# Mutational analysis of a minibinder against bacterial DNA helicase II

Target, bacterial DNA 3'-5' helicase II (possibly a single domain): MAKESWYINESELDDYQVRIVRRNLNSSFIVKGCAGSGKTVLALWRAKELAEQGNNDYLIIVFTKALKQFIEDGIHTIGVDESKVLYHWEWINRRDKPSAEYIIVDEVQDFDTDELRELQQAAKKHFILFGDSAQQLYKNVPNKGKLLTMEEIQIQTGIPMENLVINHRLPKKVARVAEKVSLSNDPLVDRCNKEGVNKPRLVECSSFNDQLDYIIDVVKAQNYTDVGILFPTNNDVQTAKKYFDSKKWGVEAKIGYGAGSMDLDFKTDNPKLMTYHSAKGLQFEAVFIPMCISGDEKDRNPLYVALTRSYRDLFILYSNHLSTFIANIDRNLFEYHNEKNKSSASSDLPF

Starting minibinder, 87 residues: MLSEEDFEELKKSLKELLSYPPYFDDFDEFMYYIKRILRKFGFDDDDIDAVRPELKRIVDDDFDPDSEDDKADLLDSLMEFLRELRR

Here is the predicted structure of the unmutated complex.
């Protein structure tokens, strides 16, 4: 497991990250940082610093349940109490919402203006916010309130903002693709501090099942132990889970709600299947994006989130149709693999 | 007290939510949006506390969020319960 790369030693922080960690404990601030800048890790380290000073009156709000579950065992290594970590819907749905002297919020760009006000009122002394407008996923959801940019959040809260400028996770080779999908003008590639070894692989297959077979083969051949397989919908996750089960290939899946819902098990090295939305805040050595077909603007930011989960290798797979967000990118940024000719289906046609 | 016209608007709003996305993270996310709709129509925290276990039971049983029949059945059950709360 690559959890060590996620929980860096304090001596490995860059100057911008050190500034955040060493900021006066009696202060409120906003951290704006691109994908891979270490926002979640820094939020946890702020809590670590409070705990070291004997302050137990703090809460950490992360956005997804999957992210909470992912960081649960990492929290022990930095001395933060698991009971202090809540996810967004756990906190916002409570009738008597917990308050604390310090409220630390990750993914703040997905909280609406009213929720942000409620959180700020619940912070008895200090309100500490982490986010990135480019990873905003909940704009346009029916009955969701108005979402704010990081700059608008600064205006509403009156809290000073710091910028994280170095991406320590995302290879430049991956970032060149992700940047073309982003709605942000932020120079993601220029912020990355490592080139990476492999270009993203663009894989054309004959069918969805052929895409899944390709993933099995690559994971086994490369001996990956930290794998995310990301889908646009829960139905795609369920379909893929059933297929992998039929092949007796062990995987873990996050399936949102309804009959057959399930949560991820991060204690295994099995690949983790989930939606783009569930993947927010997570990271993987190898990310596979099968059925990359949508060109609808509502799917652009979810795709950007999926593209930026990798800290090493990225695989984009499709059959028949490729997302226009990807198809319009310079092909020199990819390593193209054509897997269609490996199917024998056409050999049955009469001629 | 909600008019019949208010209940029709409420039903329309809930139907729109059920048509939106199969990528809700879990039941707590689904309940979050349900709660926001209900509050627009004057349901208070006591009403919402009563709705949650009924909705959870329906969803945990055989509910498939991609099935149009299951969504219609859920909507009908929820609307019946909401009308009972407002008698």
């Amino acid at each position: 497991m690559a959890k060590e790369s996620w929980y860096i030693n304090e001596s490995e922080l860059d100057d911008y990250q050190v500034r955040i960690v060493r900021r006066n404990l009696n202060s409120s601030f906003i951290v704006k940082g691109c994908a891979g800048s270490g926002k979640t890790v820094l939020a946890l380290w702020r809590a670590k610093e409070l705990a070291e000073q004997g302050n137990n009156d703090y809460l950490i709000i992360v956005f997804t349940k999957a992210l909470k579950q992912f960081i649960e065992d990492g929290i022990h290594t930095i001395g933060v109490d698991e009971s202090k970590v809540l996810y967004h819907w756990e906190w916002i749905n409570r009738r008597d919402k917990p308050s604390a002297e310090y409220i630390i919020v990750d993914e703040v760009q997905d909280f609406d203006t009213d929720e942000l006000r409620e959180l700020q009122q619940a912070a008895k002394k200090h309100f500490i916010l982490f986010g990135d407008s480019a990873q905003q996923l909940y704009k346009n959801v029916p009955n969701k309130g108005k979402l704010l940019t990081m700059e608008e959040i600064q205006i509403q809260t009156g809290i000073p903002m710091e910028n994280l400028v170095i991406n320590h996770r995302l290879p430049k080779k991956v970032a060149r693709v992700a940047e073309k999908v982003s709605l942000s003008n932020d120079p993601l590639v220029d912020r990355c501090n490592k080139e990476g070894v492999n270009k993203p692989r663009l894989v054309e297959c004959s069918s969805f099942n052929d895409q899944l077979d390709y993933i099995i083969d690559v994971v086994k051949a490369q001996n990956y132990t930290d794998v995310g397989i990301l889908f646009p919908t829960n139905n795609d996750v369920q379909t893929a889970k059933k297929y992998f089960d039929s092949k007796k290939w062990g995987v873990e899946a996050k399936i949102g709600y309804g009959a057959g819902s399930m949560d991820l098990d991060f204690k295994t090295d099995n690949p983790k299947l989930m939606t783009y939305h569930s993947a927010k805040g997570l990271q993987f050595e190898a990310v596979f994006i099968p059925m990359c077909i949508s060109g609808d603007e509502k799917d652009r930011n979810p795709l950007y989130v999926a593209l930026t989960r990798s800290y090493r290798d990225l695989f984009i797979l499709y059959s028949n149709h490729l997302s226009t967000f990807i198809a319009n990118i310079d092909r020199n940024l990819f390593e193209y693999h054509n897997e269609k000719n490996k199917s024998s289906a056409s050999s049955d046609l009469p001629f | 007290m909600l008019s019949e016209e208010d209940f029709e608007e409420l039903k329309k709003s809930l139907k729109e939510l059920l048509s939106y996305p199969p990528y809700f993270d879990d039941f707590d996310e689904f309940m979050y949006y349900i709660k926001r709709i209900l509050r627009k129509f004057g349901f208070d925290d006591d009403d919402i506390d009563a709705v949650r276990p009924e909705l959870k039971r329906i969803v945990d049983d055989d509910f498939d969020p991609d099935s149009e029949d299951d969504k219609a059945d859920l909507l009908d059950s929820l609307m019946e319960f909401l009308r009972e709360l407002r008698r």

The site combined an aromatic and polar patch of the target (Tyr87, Trp89, Asn93) with loops bearing Arg95, Val141 to Lys144, and Tyr257. The binder met it mainly through its second helix and the preceding loop, with further contacts from the third helix and the loop beyond. All structures and binding outcomes described here were computed, not measured. Each step mutated the baseline, the best design up to that point, and was compared with it.

1. The first step concerned L17Y/Y20I/D26Q: predicted binding worsened. In the starting binder, Tyr20 lay against target Val141 and Pro142, Asp26 hydrogen-bonded to target Tyr87, and Leu17 grazed target Pro142. The mutant could not be placed reliably, so its contacts offered no explanation.

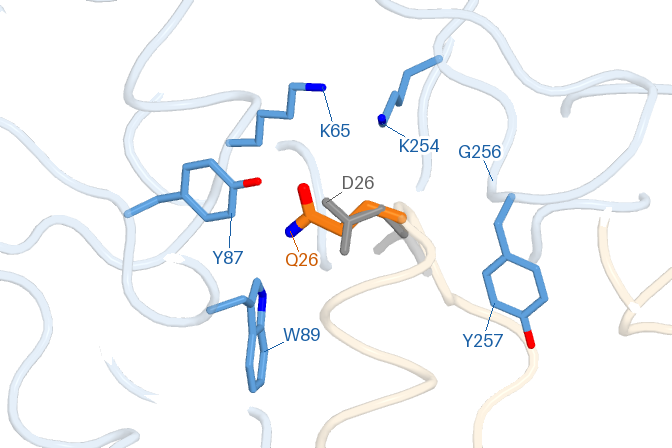
D26Q near target Tyr87, Trp89 and Tyr257, with the old side chain gray, the new one orange and target residues blue, as in all close-ups. Throughout, dashed lines are the polar contacts of just the one model drawn; only those that persist from model to model count as bonds in the text.

2. By the computed estimate, M31F/Y33F strengthened binding greatly. Both positions lay in the second helix. Phe33 kept the tyrosine's contacts with target Val141 and Lys144 and added Tyr138, which binder Glu29 now also engaged. Phe31 only brushed target Asn93, where methionine had made no stable contact. Removing the hydroxyl may have suited a largely nonpolar recess, although neither mutation was tested alone. This design became the baseline.

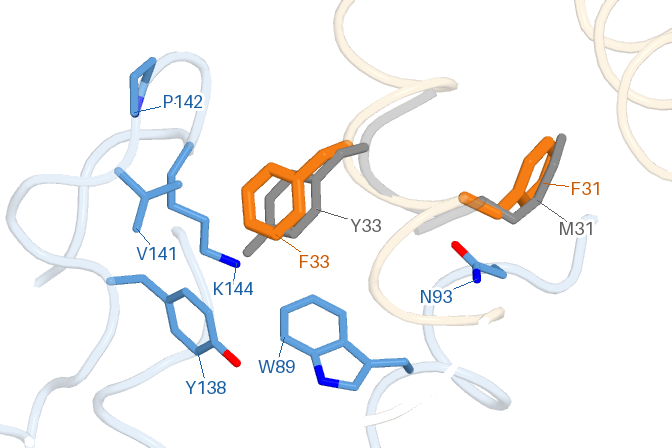
Y33F and M31F with target Asn93, Tyr138, Val141 and Lys144.

3. Introduced into this baseline, F30L/F33L/I37K was a predicted setback. Leu30 and Lys37 retained their predecessors' partners, target Tyr257 and Asn143 respectively. Leu33 kept target Val141 and gained a backbone hydrogen bond to Asn143, but lost Tyr138 and Lys144, suggesting that an aromatic ring filled this space better.

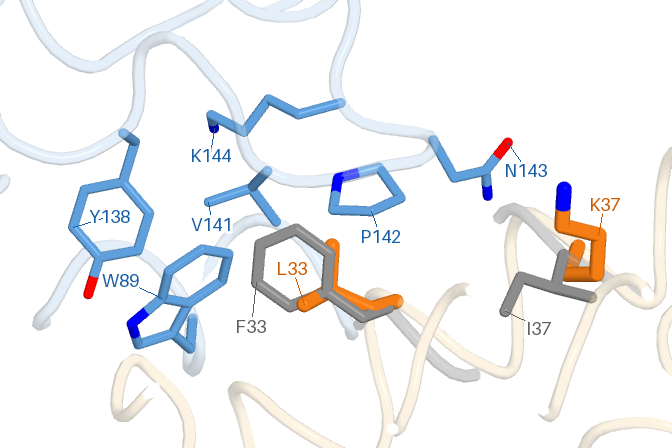
F33L and I37K with target Tyr138, Val141, Asn143 and Lys144.

4. For F27L/F63P/P65A, modelled binding worsened. In the loop after the third helix, Phe63 and Pro65 had both rested on target Tyr257, and their replacements did not; Leu27 also lost a faint contact with that ring. Pro63, lacking an amide hydrogen, no longer made the backbone hydrogen bond to target Ala259. Loosening this edge of the interface probably accounted for the decline.

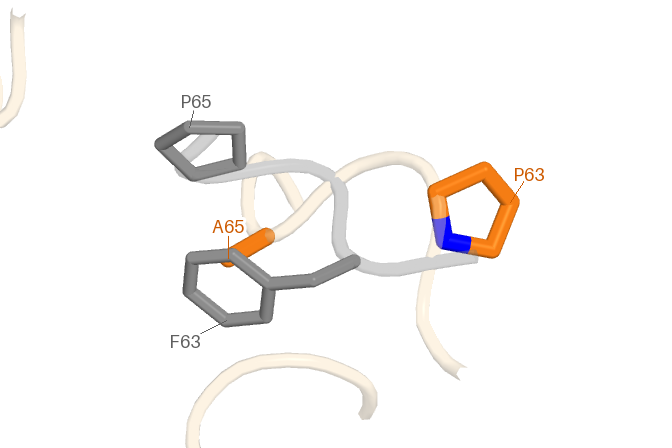
F63P and P65A, with the old binder laid onto the new pose and no target residue close enough to be drawn.

5. The prediction was that P21H/D28E left binding about unchanged. His21 reached target Tyr257, but binder Phe24 lost it. Early in the second helix, the longer Glu28 added packing on target Tyr87 and a further hydrogen bond to Asn93. Gains and losses may have cancelled, and the baseline was kept.

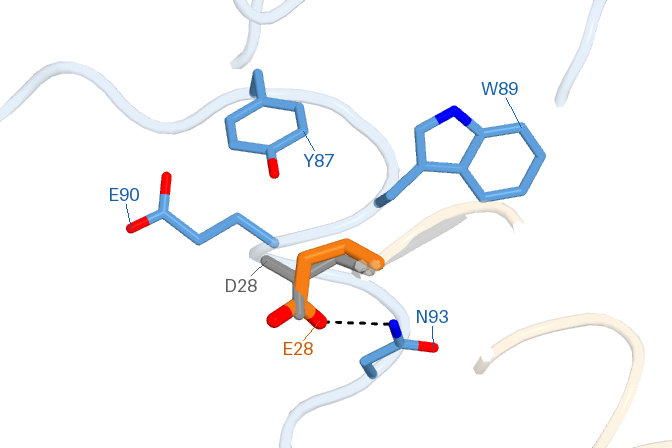
D28E with target Tyr87, Trp89, Glu90 and Asn93.

6. Placed in the loop before the second helix, F24L/D25P was unfavorable for predicted binding. Leu24 exchanged packing on target Tyr257 for a backbone hydrogen bond to it. Pro25 rested on target His277 but gave up the aspartate's hydrogen bonds to target Lys65, Tyr87, Lys254 and Ser278. Either the missing ring or the missing polar bonds could have been responsible.

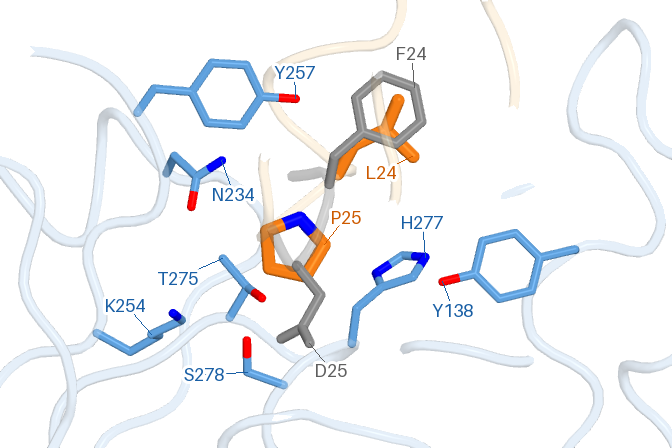
D25P and F24L with target Lys254, Tyr257, His277 and Ser278.

7. Next came Y32R/D62M: computed binding worsened sharply. Binder Tyr32, in the second helix, had packed against target Trp89, Ile92, Glu115 and Lys144, hydrogen-bonding to the last two. Arg32 formed a salt bridge with target Glu115 and reached Asp110 and Tyr138, but abandoned Ile92 and Lys144. Position 62 only skimmed target Ala259 in either form, so the loss of the tyrosine was the likelier cause.

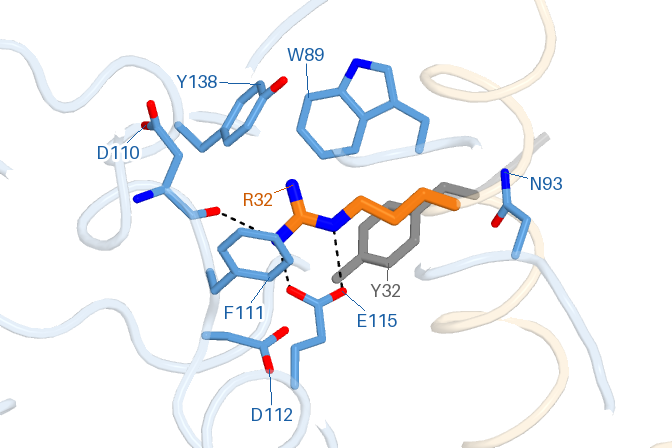
Y32R with target Trp89, Asp110, Glu115 and Tyr138.

8. According to the model, E29A/Y32A weakened binding severely. Both alanines touched only target Trp89. Glu29's hydrogen bonds to target Tyr138 and His277 disappeared, as did Tyr32's other contacts. Methyl groups were presumably too small to fill the center of the interface.

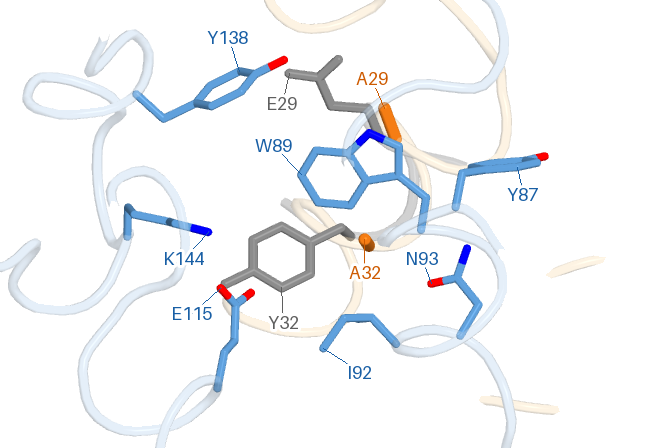
Y32A and E29A with target Trp89, Ile92, Glu115, Tyr138 and Lys144.

9. Applied to the baseline, P22S/Y32F/V59I was a large predicted setback. Phe32 preserved the tyrosine's packing but could not hydrogen-bond to target Glu115 or Lys144. Ser22 lost the proline's backbone bonds to target Asn234, while Ile59 made firmer contact with target Tyr257. Read with steps 7 and 8, this suggested that the hydroxyl at position 32 mattered, though its effect was not isolated.

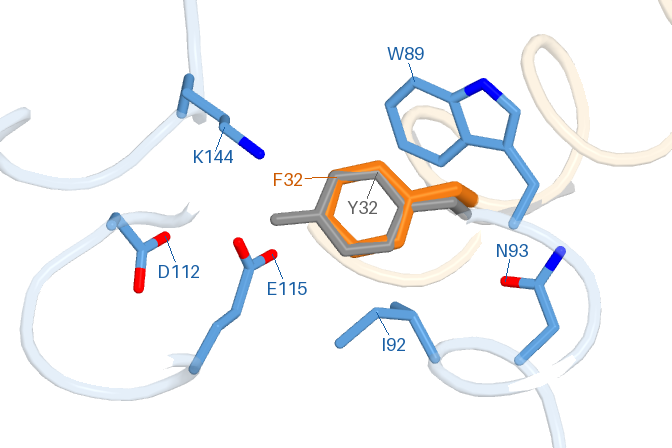
Y32F with target Trp89, Ile92, Glu115 and Lys144.

10. With E29W/P65V, predicted binding fell markedly. Trp29 kept target Trp89 and Tyr138 and added packing on target Phe63 and His277, though the hydrogen bond to His277 was lost. Val65, like the proline, lay on target Tyr257. These contacts did not explain so large a decline; crowding by the indole or a less rigid loop were both possible.

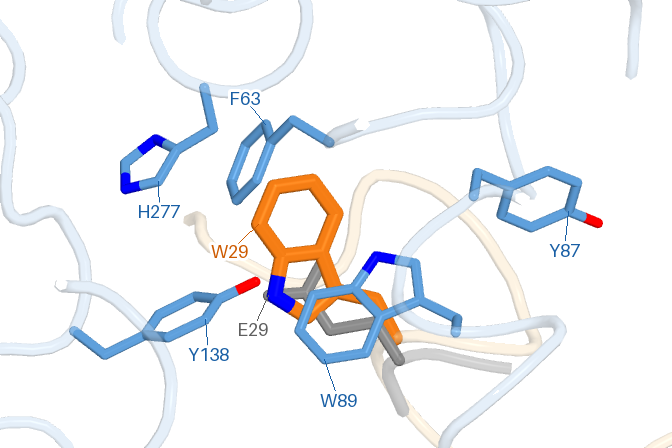
E29W with target Phe63, Trp89, Tyr138 and His277.

11. The computation indicated that F24Y/E29I strengthened binding. Ile29 packed on target Trp89 and Tyr138 without the glutamate's hydrogen bonds. Tyr24 kept the backbone bond to target Asn234 but lost the packing on Tyr257. Since both residues shed contacts, the gain may have come from placing a compact hydrophobic group, instead of a charge, between aromatic rings. Both mutations were carried forward.

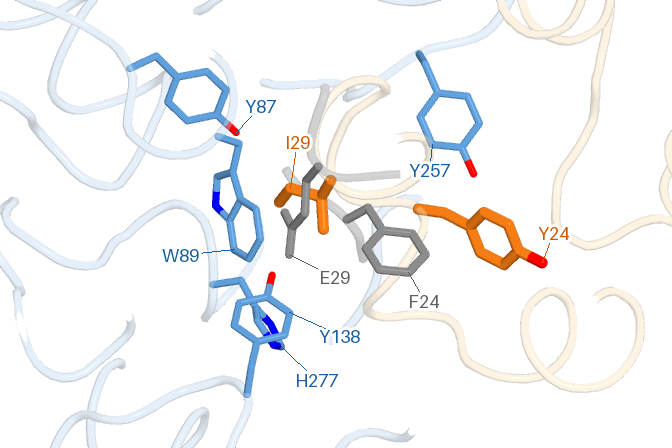
E29I and F24Y with target Trp89, Tyr138, Tyr257 and His277.

12. Added to the new baseline, Y20W/P22H/D28E was a predicted improvement. Trp20 lay on target Tyr138 and Val141, whereas the tyrosine had met Pro142 and Lys298. His22 kept the proline's contact with target His277. Glu28 gave up a salt bridge to target Lys65, but gained a hydrogen bond to Asn93 and appeared to ease a like-charge approach to Glu90. Because D28E had belonged to a neutral pair in step 5, it could not simply be given the credit. All three mutations entered the baseline.

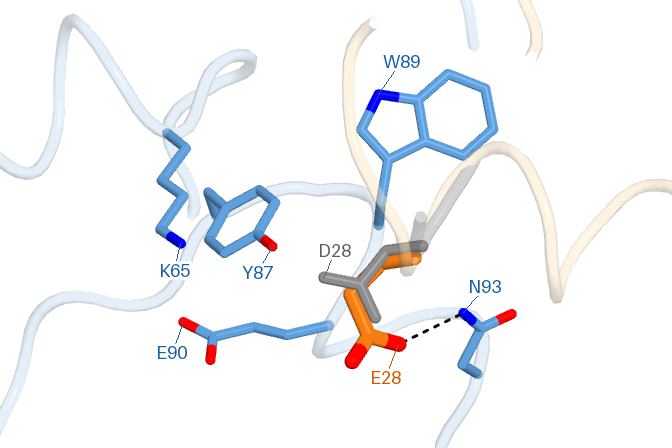
D28E with target Lys65, Tyr87, Glu90 and Asn93.

13. In the case of S13E/D25P, modelled binding held. Glu13, in the first helix, just reached target Asn143, where serine had no steady contact. Asp25 by now touched the target only lightly, as did Pro25, which may explain why proline was tolerated here despite the result of step 6. The baseline was retained.

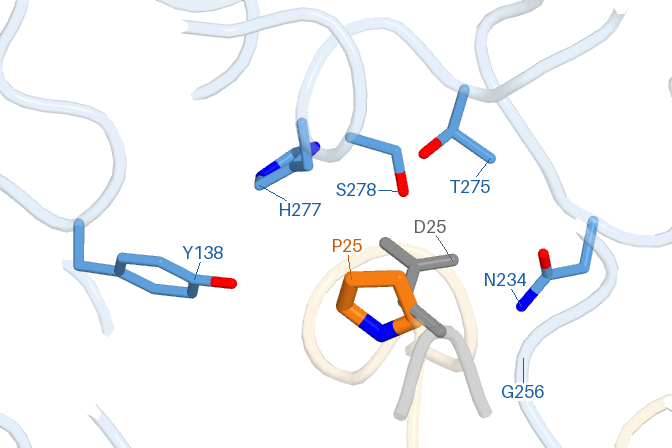
D25P with target Asn234, Thr275, His277 and Ser278.

14. The estimate for Y23E/D25H/F30Y was that it weakened binding. Glu23 lost the tyrosine's packing and backbone hydrogen bond with target Tyr257, and binder Trp20 and Tyr24 also lost contacts. His25 gained packing on target Asn234 and Thr275, and Tyr30 stayed on target Tyr257, apparently without compensating for the disturbed loop.

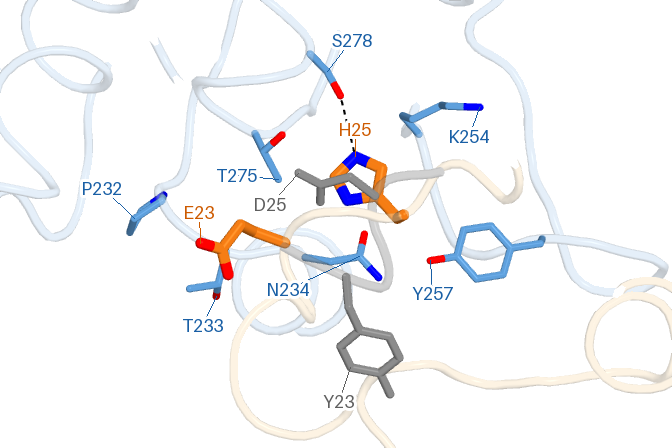
D25H and Y23E with target Asn234, Thr275 and Tyr257.

15. Introduced into the baseline, P21H/D25P/I29V was predicted to be roughly neutral. His21 remained peripheral, and Pro25 made a backbone hydrogen bond to target Lys254. Val29 kept the isoleucine's contact with target Trp89 and also met Tyr138, consistent with either branched side chain fitting there. The baseline stood.

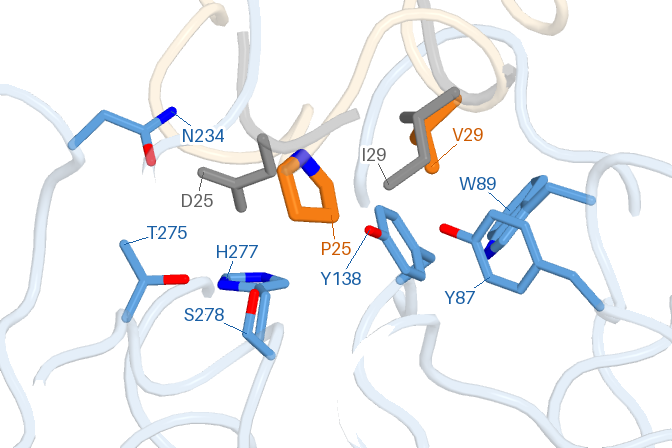
D25P and I29V with target Trp89, Tyr138 and His277.

The best design was that of step 12, carrying Y20W/P22H/F24Y/D28E/E29I/M31F/Y33F. Its interface was modelled with confidence, and its predicted binding far exceeded that of the start.

Final sequence: MLSEEDFEELKKSLKELLSWPHYYDDFEIFFYFIKRILRKFGFDDDDIDAVRPELKRIVDDDFDPDSEDDKADLLDSLMEFLRELRR

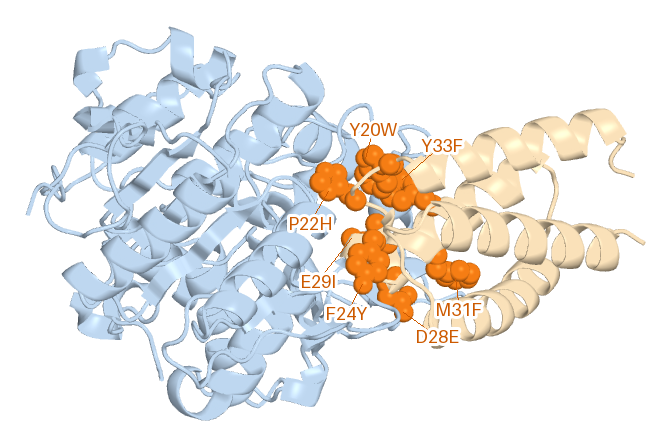
The final complex, with the target pale blue, the binder pale orange and side chains differing from the start as orange spheres.

Although mutations were only tested in groups, the predictions favored a consistent core on the binder's second helix. Tyrosine at 32 supplied a ring for target Trp89 and Ile92 and a hydroxyl for Glu115 and Lys144. Phenylalanine at 33 suited target Tyr138 and Val141, and isoleucine or valine at 29 suited target Trp89. Around this core, the best design placed aromatic residues at 20, 23, 24, 27 and 30, the last four against target Tyr257, and kept Phe63 bonded to the backbone of target Ala259. Its polar rim paired binder Glu28 and Lys35 with target Asn93, binder Arg36 with target Asp112, and binder aspartates 45, 46 and 49 with target Arg95, although only position 28 of these was varied. The predictions disfavored designs that replaced Tyr32, put alanine or tryptophan at 29, exchanged rings for leucine, or removed side chains resting on target Tyr257 at 23, 63 and 65.